The target was the YqgE/AlgH family protein from Verrucomicrobiota bacterium, and the starting binder was a 122-residue nanobody. Structures and outcomes alike were computed, not measured: each effect was inferred by comparing how a structure prediction model rated the interfaces. Residues are numbered sequentially along each chain.

Target sequence: MSLLRSCSSPLALNEFNDLSLEEWQVAFNLTLVRLQGEEKFNVSGKLLLAHPSLKDPNFRRAILFISSHEENVGAFGVVINRPTHQKLADFVAEADLPGLAGVPVYEGGPVSSNELILMGFLGEGGGQPTRFQVPLSIPDAEEILREKRGFVRAFRGYAGWEAGQLEGELGQNAWLIREADAEFMGAEADPSLWLQFMKGQGPVYYLLALAPDDPSLN

Starting binder sequence: QVQLQESGGGLVQAGGSLRLSCAASGTPFSILIMGWYRQAPGKEREFVATILGNVIKKYADSVKGRFTISRDNAKNTVYLQMNSLKPEDTAVYYCAVSESSDFDDDSDYDYWGQGTQVTVSS

Folding the sequences together gives this model.
Amino acid sequence: MSLLRSCSSPLALNEFNDLSLEEWQVAFNLTLVRLQGEEKFNVSGKLLLAHPSLKDPNFRRAILFISSHEENVGAFGVVINRPTHQKLADFVAEADLPGLAGVPVYEGGPVSSNELILMGFLGEGGGQPTRFQVPLSIPDAEEILREKRGFVRAFRGYAGWEAGQLEGELGQNAWLIREADAEFMGAEADPSLWLQFMKGQGPVYYLLALAPDDPSLN
Amino acid sequence: QVQLQESGGGLVQAGGSLRLSCAASGTPFSILIMGWYRQAPGKEREFVATILGNVIKKYADSVKGRFTISRDNAKNTVYLQMNSLKPEDTAVYYCAVSESSDFDDDSDYDYWGQGTQVTVSS
């Protein structure tokens, strides 16, 4: 079991030479626990990025947008960085898609994975997205595209957490918490976005992110 | 256009149970925000319960602990399990759905069912 300790600053490069991989994970977990302990368990409107150690195939290297989270009630969100490289017209007859045929489709999560939901990415005056809306109605999606107020994505399935579940995962440091901003919510999110984020967090997270999922398979 | 069909209402003795169902159809998209409202004779329609997906559930104070909302993810169908029924629960119960992300009260619901009568006898 990893030791947990408080850490108020990032590790210096010289300190990396003295740490095992397990000690590096403990140092990062202490940092994540401290950051989460400074804020109540409410991540509505935020991004959750899978910690490099998270191996659940549903969420490995995932970036989720959490649209709703209420402590001791549950949470709802979508994985934003798993494109199918298909469009909505590949799943729904075009007669049912008033202006939405070209909307790109993503794998949004394991719940109801054969069903589709819409998400809007809205910017003021046609600029970078500053508001995000899921679920999104068909008329609102049409308006966003027609009036060029942003863009729309479709998701197959979603992620859901029952009471206490997400809070438990946050306490185990399964997720890094970030504000939803244009860097992550841009027009094209793909699997490389997660790695780019880990690189931006510094050399220790980047090394963890590059490590094989199962060394015995490599 | 979304169409809603409620079922499961009826007459029951106080202390009894009923389960209401509401199936939504007419859209290729998941309907994630679904709820129940009720209206007694001569009163305004009031909120009972709402659900987002299958995980975030909210209830009016008058029904907490007695009523449970749930959703069948595969069928765009919402349920209301009503236990420990009281005569004051007598009302027409309406299913409502929203296609938008506003997950709060009944002012933002886009489609409403025809209603199903629940009568709780003393």
């Amino acid at each position: 079991m990893s030791l947990l300790r408080s850490c108020s600053s990032p590790l210096a490069l010289n300190e990396f030479n003295d740490l095992s991989l397990e000690e590096w994970q403990v140092a990062f977990n202490l940092t994540l626990v401290r950051l989460q302990g400074e804020e109540k368990f409410n991540v509505s409107g935020k991004l959750l990025l899978a910690h490099p150690s998270l191996k659940d195939p549903n969420f490995r290297r995932a970036i989720l947008f959490i649209s709703s989270h209420e402590e001791n009630v549950g949470a709802f969100g979508v994985v934003i960085n798993r494109p199918t490289h298909q469009k909505l017209a590949d799943f729904v007859a075009e007669a049912d898609l008033p202006g939405l045929a070209g909307v790109p489709v993503y794998e949004g999560g394991p719940v109801s994975s054969n069903e589709l939901i819409l998400m809007g990415f809205l910017g003021e005056g046609g600029g970078q997205p500053t508001r995000f809306q899921v679920p999104l109605s068909i008329p609102d999606a049409e308006e966003i595209l027609r009036e060029k107020r942003g863009f729309v994505r479709a998701f197959r399935g979603y992620a859901g957490w029952e009471a206490g579940q997400l809070e438990g995962e946050l306490g185990q440091n399964a997720w890094l918490i970030r504000e939803a901003d244009a860097e992550f919510m841009g027009a094209e999110a793909d699997p490389s976005l997660w790695l780019q984020f880990m690189k931006g967090q510094g050399p220790v997270y980047y090394l963890l992110a590059l490590a094989p999922d199962d060394p015995s398979l490599n | 256009q979304v169409q809603l069909q409620e079922s499961g209402g009826g007459l029951v003795q106080a202390g009894g149970s009923l389960r209401l169902s509401c199936a939504a159809s007419g859209t290729p998209f998941s309907i994630l925000i679904m709820g129940w409202y009720r209206q007694a004779p001569g009163k305004e329609r009031e909120f009972v319960a709402t659900i987002l997906g299958n995980v975030i559930k909210k209830y009016a104070d008058s029904v907490k602990g007695r009523f449970t909302i749930s959703r069948d993810n595969a069928k765009n169908t919402v349920y209301l399990q009503m236990n420990s029924l009281k005569p004051e629960d007598t009302a027409v119960y309406y299913c409502a759905v929203s296609e938008s992300s506003d997950f709060d009260d009944d002012s933002d619901y886009d489609y409403w069912g025809q209603g199903t009568q629940v009568t709780v006898s003393s």

In the starting model, CDR1 of the binder lay against a largely hydrophobic surface, with Phe29 touching the target's Leu88, Leu97, Leu116, Leu118 and Ile138. In CDR2, Leu52 and Ile56 met the target's Phe76, and the backbone of Asn54 hydrogen-bonded to its Tyr158. In CDR3, Glu99 and Ser101 paired through their backbones with the target's Ser137 and Pro135. Framework Arg71 formed a salt bridge with the target's Glu115.

The first variant carried the CDR2 edits L52I, G53V and N54D. The complex formed by the target and this binder was predicted to be far looser than with the baseline, which was retained. Binder Val53 gained contact with the target's Phe76 and Tyr158, but Ile52 lost Leu52's hold on Phe76, and Asp54 lost Asn54's hydrogen bond to Tyr158. Those losses may have outweighed the gain, though the edits were not separated.

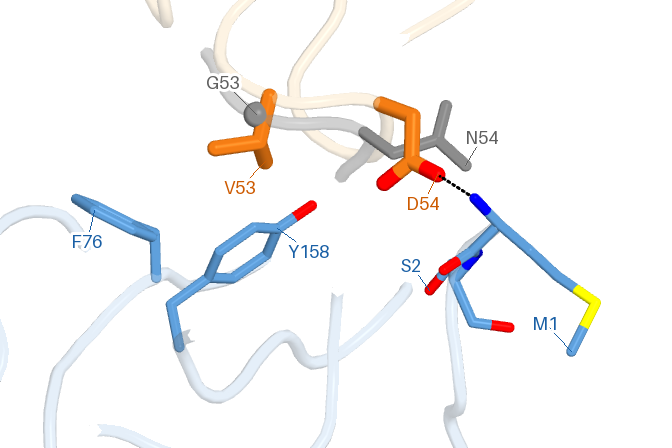
Close-up of G53V and N54D, with the old side chains gray, the new ones orange and the target's Met1, Ser2, Phe76 and Tyr158 blue. The close-ups each come from a single predicted structure, whose polar contacts are dashed; a bond that most other predictions lack is treated as absent in the text.

The next variant combined L52I and G53V with E99S in CDR3. With these edits, the predicted affinity of the binder for the target fell sharply, and the baseline stood. The model gave no reliable placement, so no new contacts could be read. Glu99 had paired with the target's Ser137 through its backbone, which serine also possesses; the old contacts therefore do not explain the result.

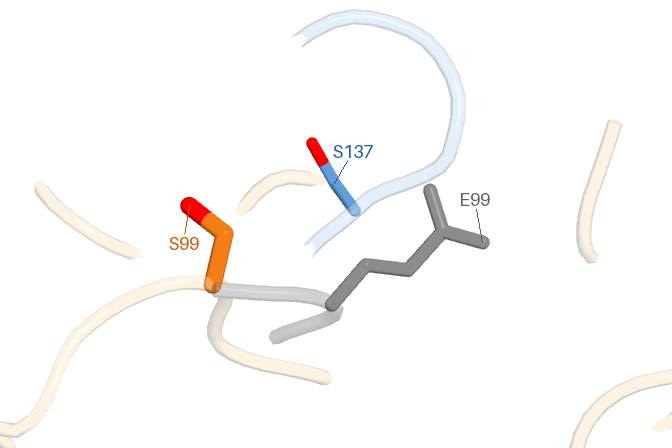
Close-up of E99S, laid onto the earlier pose, with the target's Ser137.

Another CDR2 variant carried L52I, I56P and K58S. With these edits, the complex was predicted to form more readily, and this binder became the baseline. Ile52 kept the contact with the target's Phe76. Pro56 gave up most of Ile56's contacts, while Ser58 hydrogen-bonded to the target's Glu70, which Lys58 had only grazed. Asn54 gained a further hydrogen bond to Tyr158, although Arg71 lost its salt bridge with Glu115. The added polar contacts may have helped.

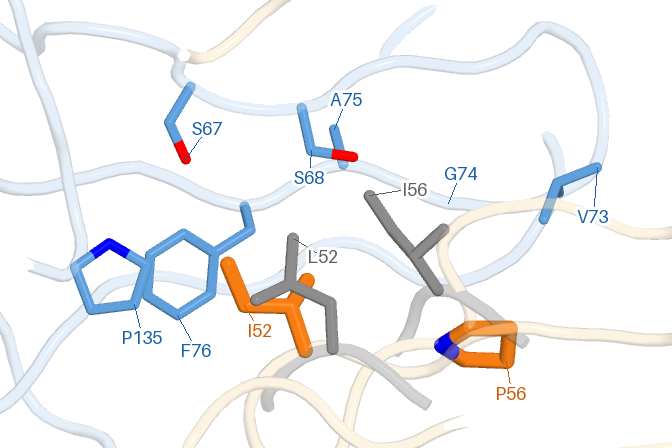
Close-up of L52I and I56P, with the target's Ser67, Ser68, Val73, Gly74, Ala75, Phe76 and Pro135.

On that background came G53V, N54D and E99S. For this variant, the predicted strength of binding grew, and all three edits were carried forward. Where Gly53 had made only marginal contact, Val53 lay against the target's Phe76 and Tyr158. Asp54 kept a hydrogen bond to Tyr158, and the backbone of Ser99 still hydrogen-bonded to Ser137. Valine's nonpolar side chain probably suited Phe76, but the gain belongs to the set.

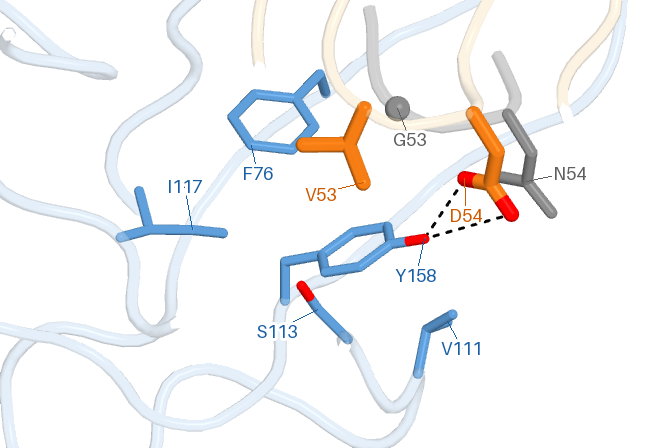
Close-up of G53V and N54D, with the target's Phe76, Val111, Ser113, Ile117 and Tyr158.

The following variant bore F29N and L32F in CDR1 and S99R in CDR3. Its complex with the target was predicted to be looser than the baseline's, so the edits were dropped. Asn29 lost Phe29's contacts with the target's Leu116 and Leu118 and only grazed Ile138. Phe32 added Ile117 to Leu32's contact with Pro135, while Arg99 lost the backbone hydrogen bond to Ser137. Polar asparagine was probably a poor match for the hydrophobic patch.

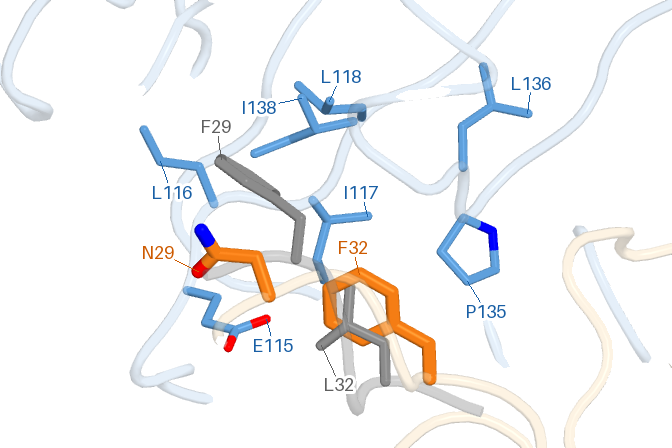
Close-up of F29N and L32F, with the target's Glu115, Leu116, Ile117, Leu118, Pro135, Leu136 and Ile138.

I33Y, V55G and S58G were then combined. With these edits, the binder's predicted affinity dropped steeply, and the baseline was unchanged. No trustworthy pose emerged. In the baseline, Ile33 touched the target's Pro135, Val55 touched Ala75 and Phe76, and Ser58 lay loosely near Glu70 and Val73. Glycine has no side chain to replace valine's nonpolar contacts, which may have contributed.

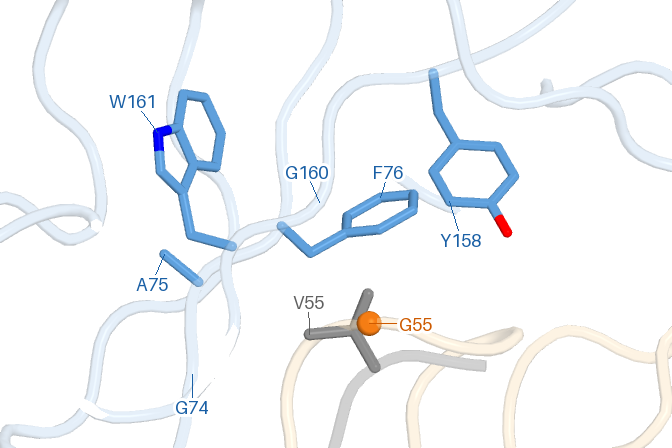
Close-up of V55G, laid onto the earlier pose, with the target's Gly74, Ala75, Phe76, Tyr158, Gly160 and Trp161.

The next variant paired I31K in CDR1 with S99A and S101N in CDR3. Its complex was predicted to form far less readily, and the baseline was kept. The binding pose was too uncertain to interpret. Ile31 had made only slight contact with the target's Glu115, a residue whose charge lysine should complement, and Ser99 had used its backbone to reach Ser137. Ser101's side chain had hydrogen-bonded to the backbone of Pro135. These contacts do not account for so large a loss.

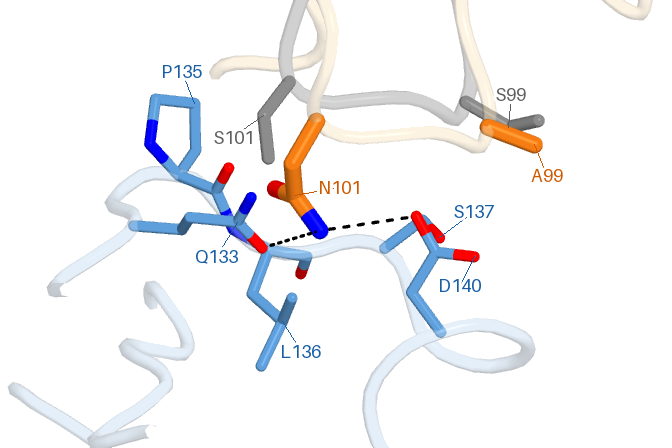
Close-up of S99A and S101N, with the target's Gln133, Pro135, Leu136, Ser137 and Asp140.

I33L, D54I and V55M followed. For this variant, the predicted strength of binding shrank greatly, leaving the baseline in place. Again, the model settled on no dependable arrangement. Asp54 had both touched and hydrogen-bonded to the target's Tyr158; isoleucine's side chain cannot form that hydrogen bond, a plausible part of the loss. The effects of I33L and V55M could not be isolated.

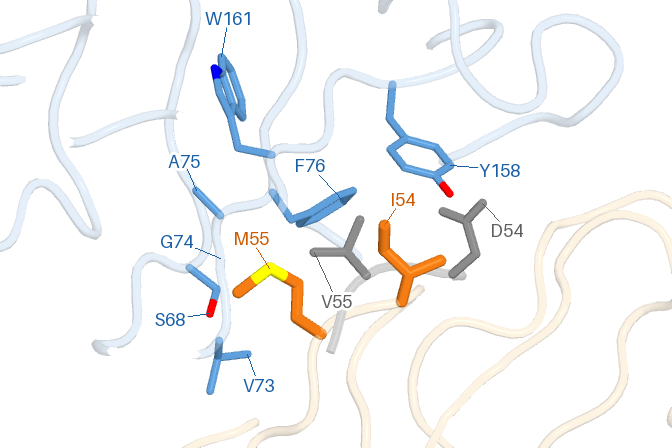
Close-up of D54I and V55M, with the target's Ser68, Val73, Gly74, Ala75, Phe76, Tyr158 and Trp161.

Another variant carried I31L and L32I in CDR1 and F103L in CDR3. The complex formed with this binder was predicted to be tighter than the baseline's, and it became the new baseline. The backbone of Leu31 hydrogen-bonded to the target's Glu115, and Ile32 touched both Glu115 and Pro135. Leu103 lost Phe103's contact with Pro135. Elsewhere, the Arg71–Glu115 salt bridge returned, and this pairing of opposite charges may have helped.

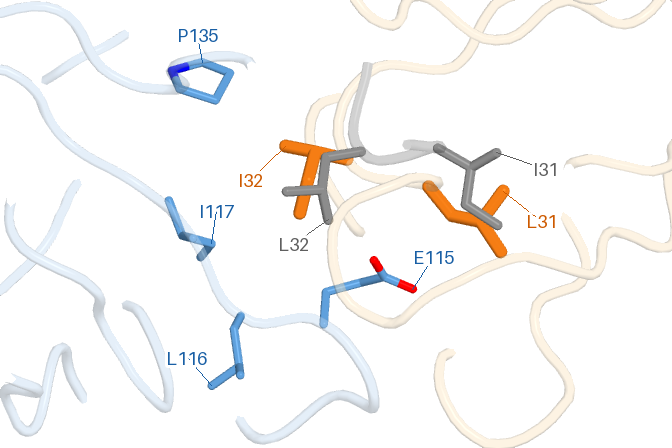
Close-up of I31L and L32I, with the target's Glu115, Leu116, Ile117 and Pro135.

T27A, F29L and V53Y were tested next. With these edits, the predicted affinity fell, and none was adopted. Tyr53 kept contact with the target's Phe76 and Tyr158 and added Ile117 and Pro135. Leu29, however, retained only Ile138 from Phe29's broad set of contacts, and the backbones of Ser30 and Leu31 lost their hydrogen bonds to Glu115. Leucine's smaller, non-aromatic side chain probably covered less of the hydrophobic patch.

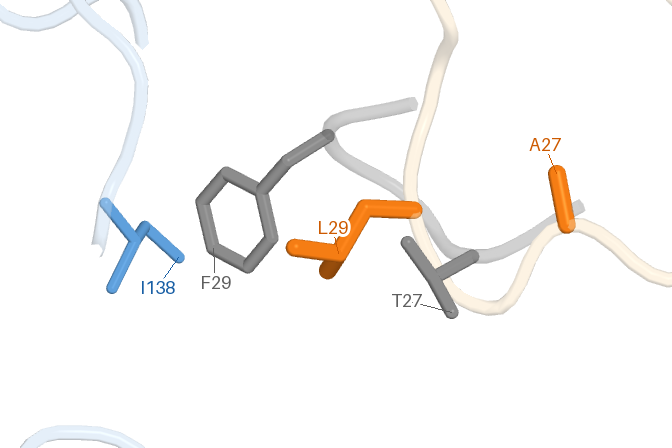
Close-up of T27A and F29L, with the old binder laid onto the new pose and the target's Ile138.

The next set was L31N, S58G and S100N. With these edits, the complex was predicted to form much less readily, and the baseline remained. Asn31 touched the target's Ile117 but lost Leu31's backbone hydrogen bond to Glu115. Gly58 grazed Val73 much as Ser58 had, and Asn100 made only marginal contacts. Phe29 also lost Leu88, Leu97 and Leu118. Polar asparagine beside nonpolar Ile117 may have been unfavorable.

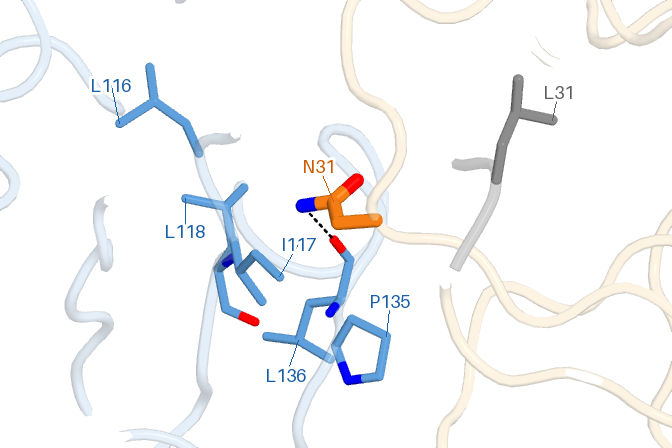
Close-up of L31N, with the old binder laid onto the new pose and the target's Leu116, Ile117, Leu118, Pro135 and Leu136.

P28I, S58R and S101R were introduced together. For this variant, the predicted strength of binding diminished severely, and the edits were discarded. Ile28 lost Pro28's backbone pairing with the target's Leu116, and Arg58 made only loose contacts. Ser101 had hydrogen-bonded to Ser137 and Asp140; Arg101 merely skimmed Gln133 and Pro135. Arginine's much larger side chain probably did not fit serine's role there.

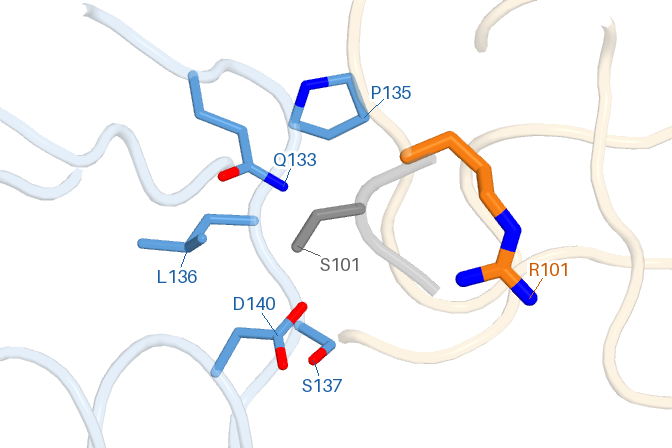
Close-up of S101R, with the target's Gln133, Pro135, Leu136, Ser137 and Asp140.

L31I, V55I and P56F made up the next variant. Its complex with the target was predicted to be far looser than the baseline's, so the baseline was preserved. No interface could be assigned with confidence. Leu31's backbone had bonded to the target's Glu115, Val55 had touched Ala75 and Phe76, and Pro56 had only brushed Val73 and Gly74. The contacts do not show which edit did the damage.

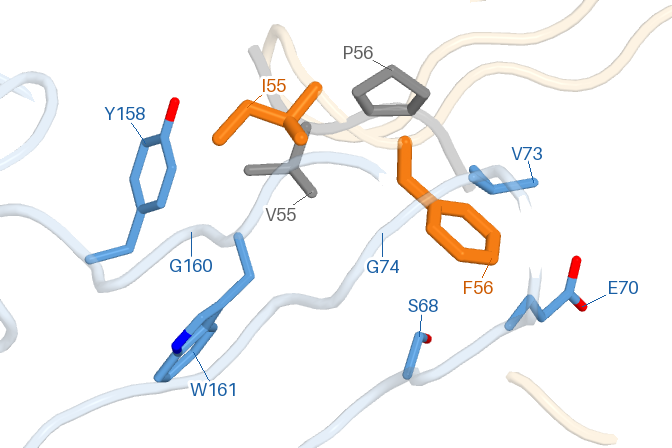
Close-up of V55I and P56F, with the target's Ser68, Glu70, Val73, Gly74, Tyr158, Gly160 and Trp161.

L31S and I32V were then joined by Y59I in CDR2. With these edits, the predicted affinity declined markedly, and the baseline stayed in force. Neither Ser31 nor Val32 held a steady target contact, whereas Ile59 still touched the target's Val73. The Arg71–Glu115 salt bridge and Ser30's backbone hydrogen bond to Glu115 also disappeared. Smaller side chains at 31 and 32 may have weakened this region, although Y59I cannot be excluded.

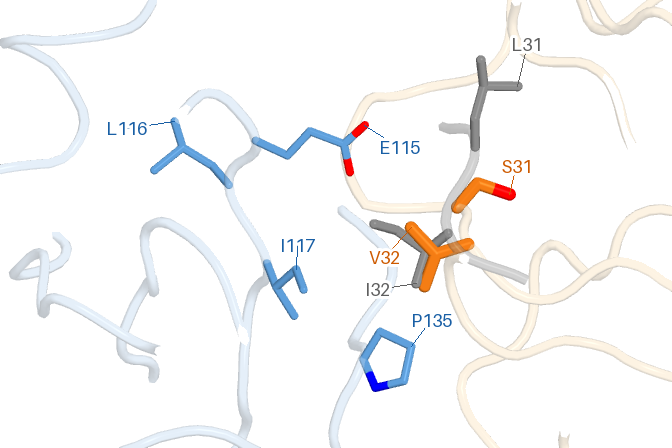
Close-up of L31S and I32V, with the target's Glu115, Leu116, Ile117 and Pro135.

The following variant combined D54M with S99T and S101D. Its complex was predicted to form far less readily, and the edits were rejected. The pose could not be trusted. The baseline's Asp54 hydrogen-bonded to the target's Tyr158, and Ser101 to Ser137 and Asp140. A negatively charged Asp101 near Asp140 would probably be repelled, though the other edits may also have contributed.

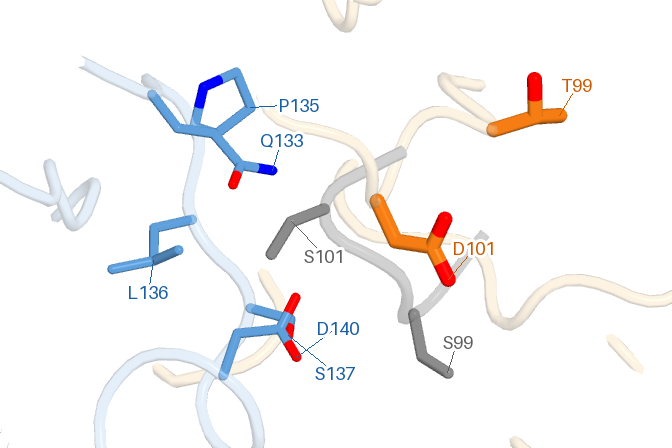
Close-up of S99T and S101D, with the target's Gln133, Pro135, Leu136, Ser137 and Asp140.

F29L returned alongside I52F and V55I. For this variant, the predicted strength of binding fell drastically, and the baseline was not replaced. The model offered no reliable view of the new contacts. Phe29 had spanned the target's Leu88, Val92, Leu97, Leu116, Leu118 and Ile138, while Ile52 and Val55 both met Phe76. Leucine's smaller size at 29 may again have reduced coverage, but its share of the loss is unknown.

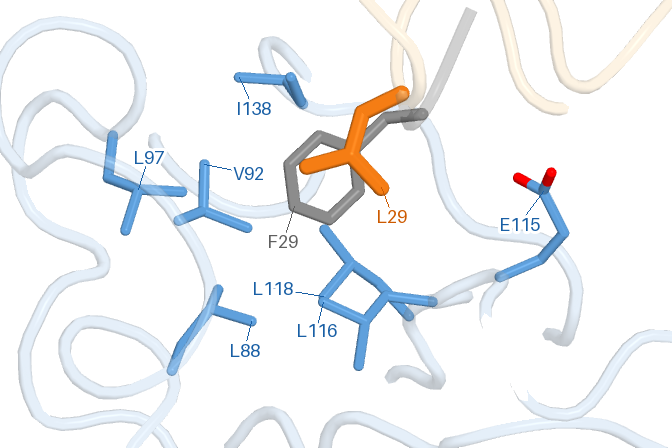
Close-up of F29L, with the target's Leu88, Val92, Leu97, Glu115, Leu116, Leu118 and Ile138.

I33V, V55Y and S99W were also tried together. The resulting complex was predicted to be far looser than the baseline's, and the edits were not kept. Its geometry was unresolved. Val55 had touched the target's Ala75 and Phe76, Ile33 had touched Pro135, and Ser99 had lain near Ser137. Tyrosine and tryptophan are much larger than the residues they replaced, so crowding is one possible explanation.

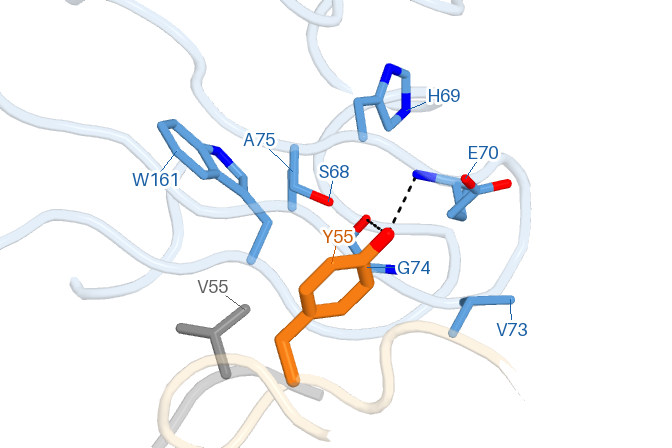
Close-up of V55Y, with the target's Ser68, His69, Glu70, Val73, Gly74, Ala75 and Trp161.

The overall best design was therefore the variant that introduced I31L, L32I and F103L, together with the six edits accepted before it. It was predicted to bind far better than the starting design.

Final binder sequence: QVQLQESGGGLVQAGGSLRLSCAASGTPFSLIIMGWYRQAPGKEREFVATIIVDVPKSYADSVKGRFTISRDNAKNTVYLQMNSLKPEDTAVYYCAVSSSSDLDDDSDYDYWGQGTQVTVSS

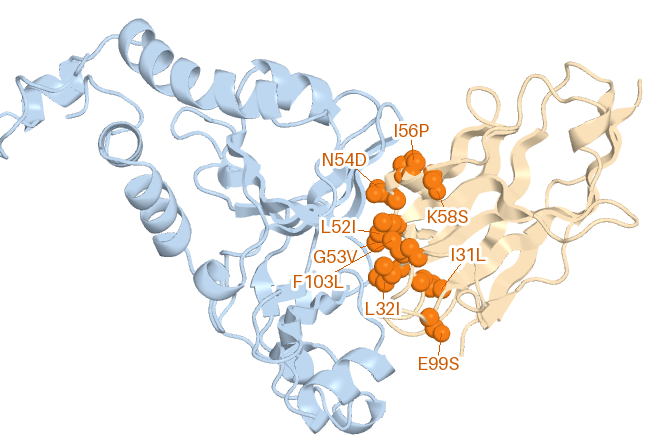
The whole final complex, with the target pale blue, the binder pale orange and the side chains changed from the start shown as orange spheres.

Overall, the predictions favored a binder that covers the target's hydrophobic patch with Phe29; asparagine and leucine there both accompanied losses. They also favored nonpolar Ile32, Ile33, Ile52, Val53 and Val55 near Pro135 and Phe76. Position 55 looked especially restrictive: glycine, methionine, isoleucine and tyrosine all appeared in much weaker variants, though never alone. Asp54 suited Tyr158 in the final setting, but the first variant showed that this edit depended on its surroundings. Ser101 offered compact polar contacts to Ser137 and Asp140, and asparagine, arginine and aspartate were poor company there. Leu31 and Ser30 met Glu115 through their backbones, while Arg71 supplied the opposite charge. Ser99 was favored over the alternatives tried, but the contacts do not explain why even alanine or threonine accompanied losses. The predictions advise against polar replacements at 29, loss of the hydrogen-bonding side chain at 54, and bulky or acidic replacements at 101. Because edits came in groups, these remain preferences, not isolated effects.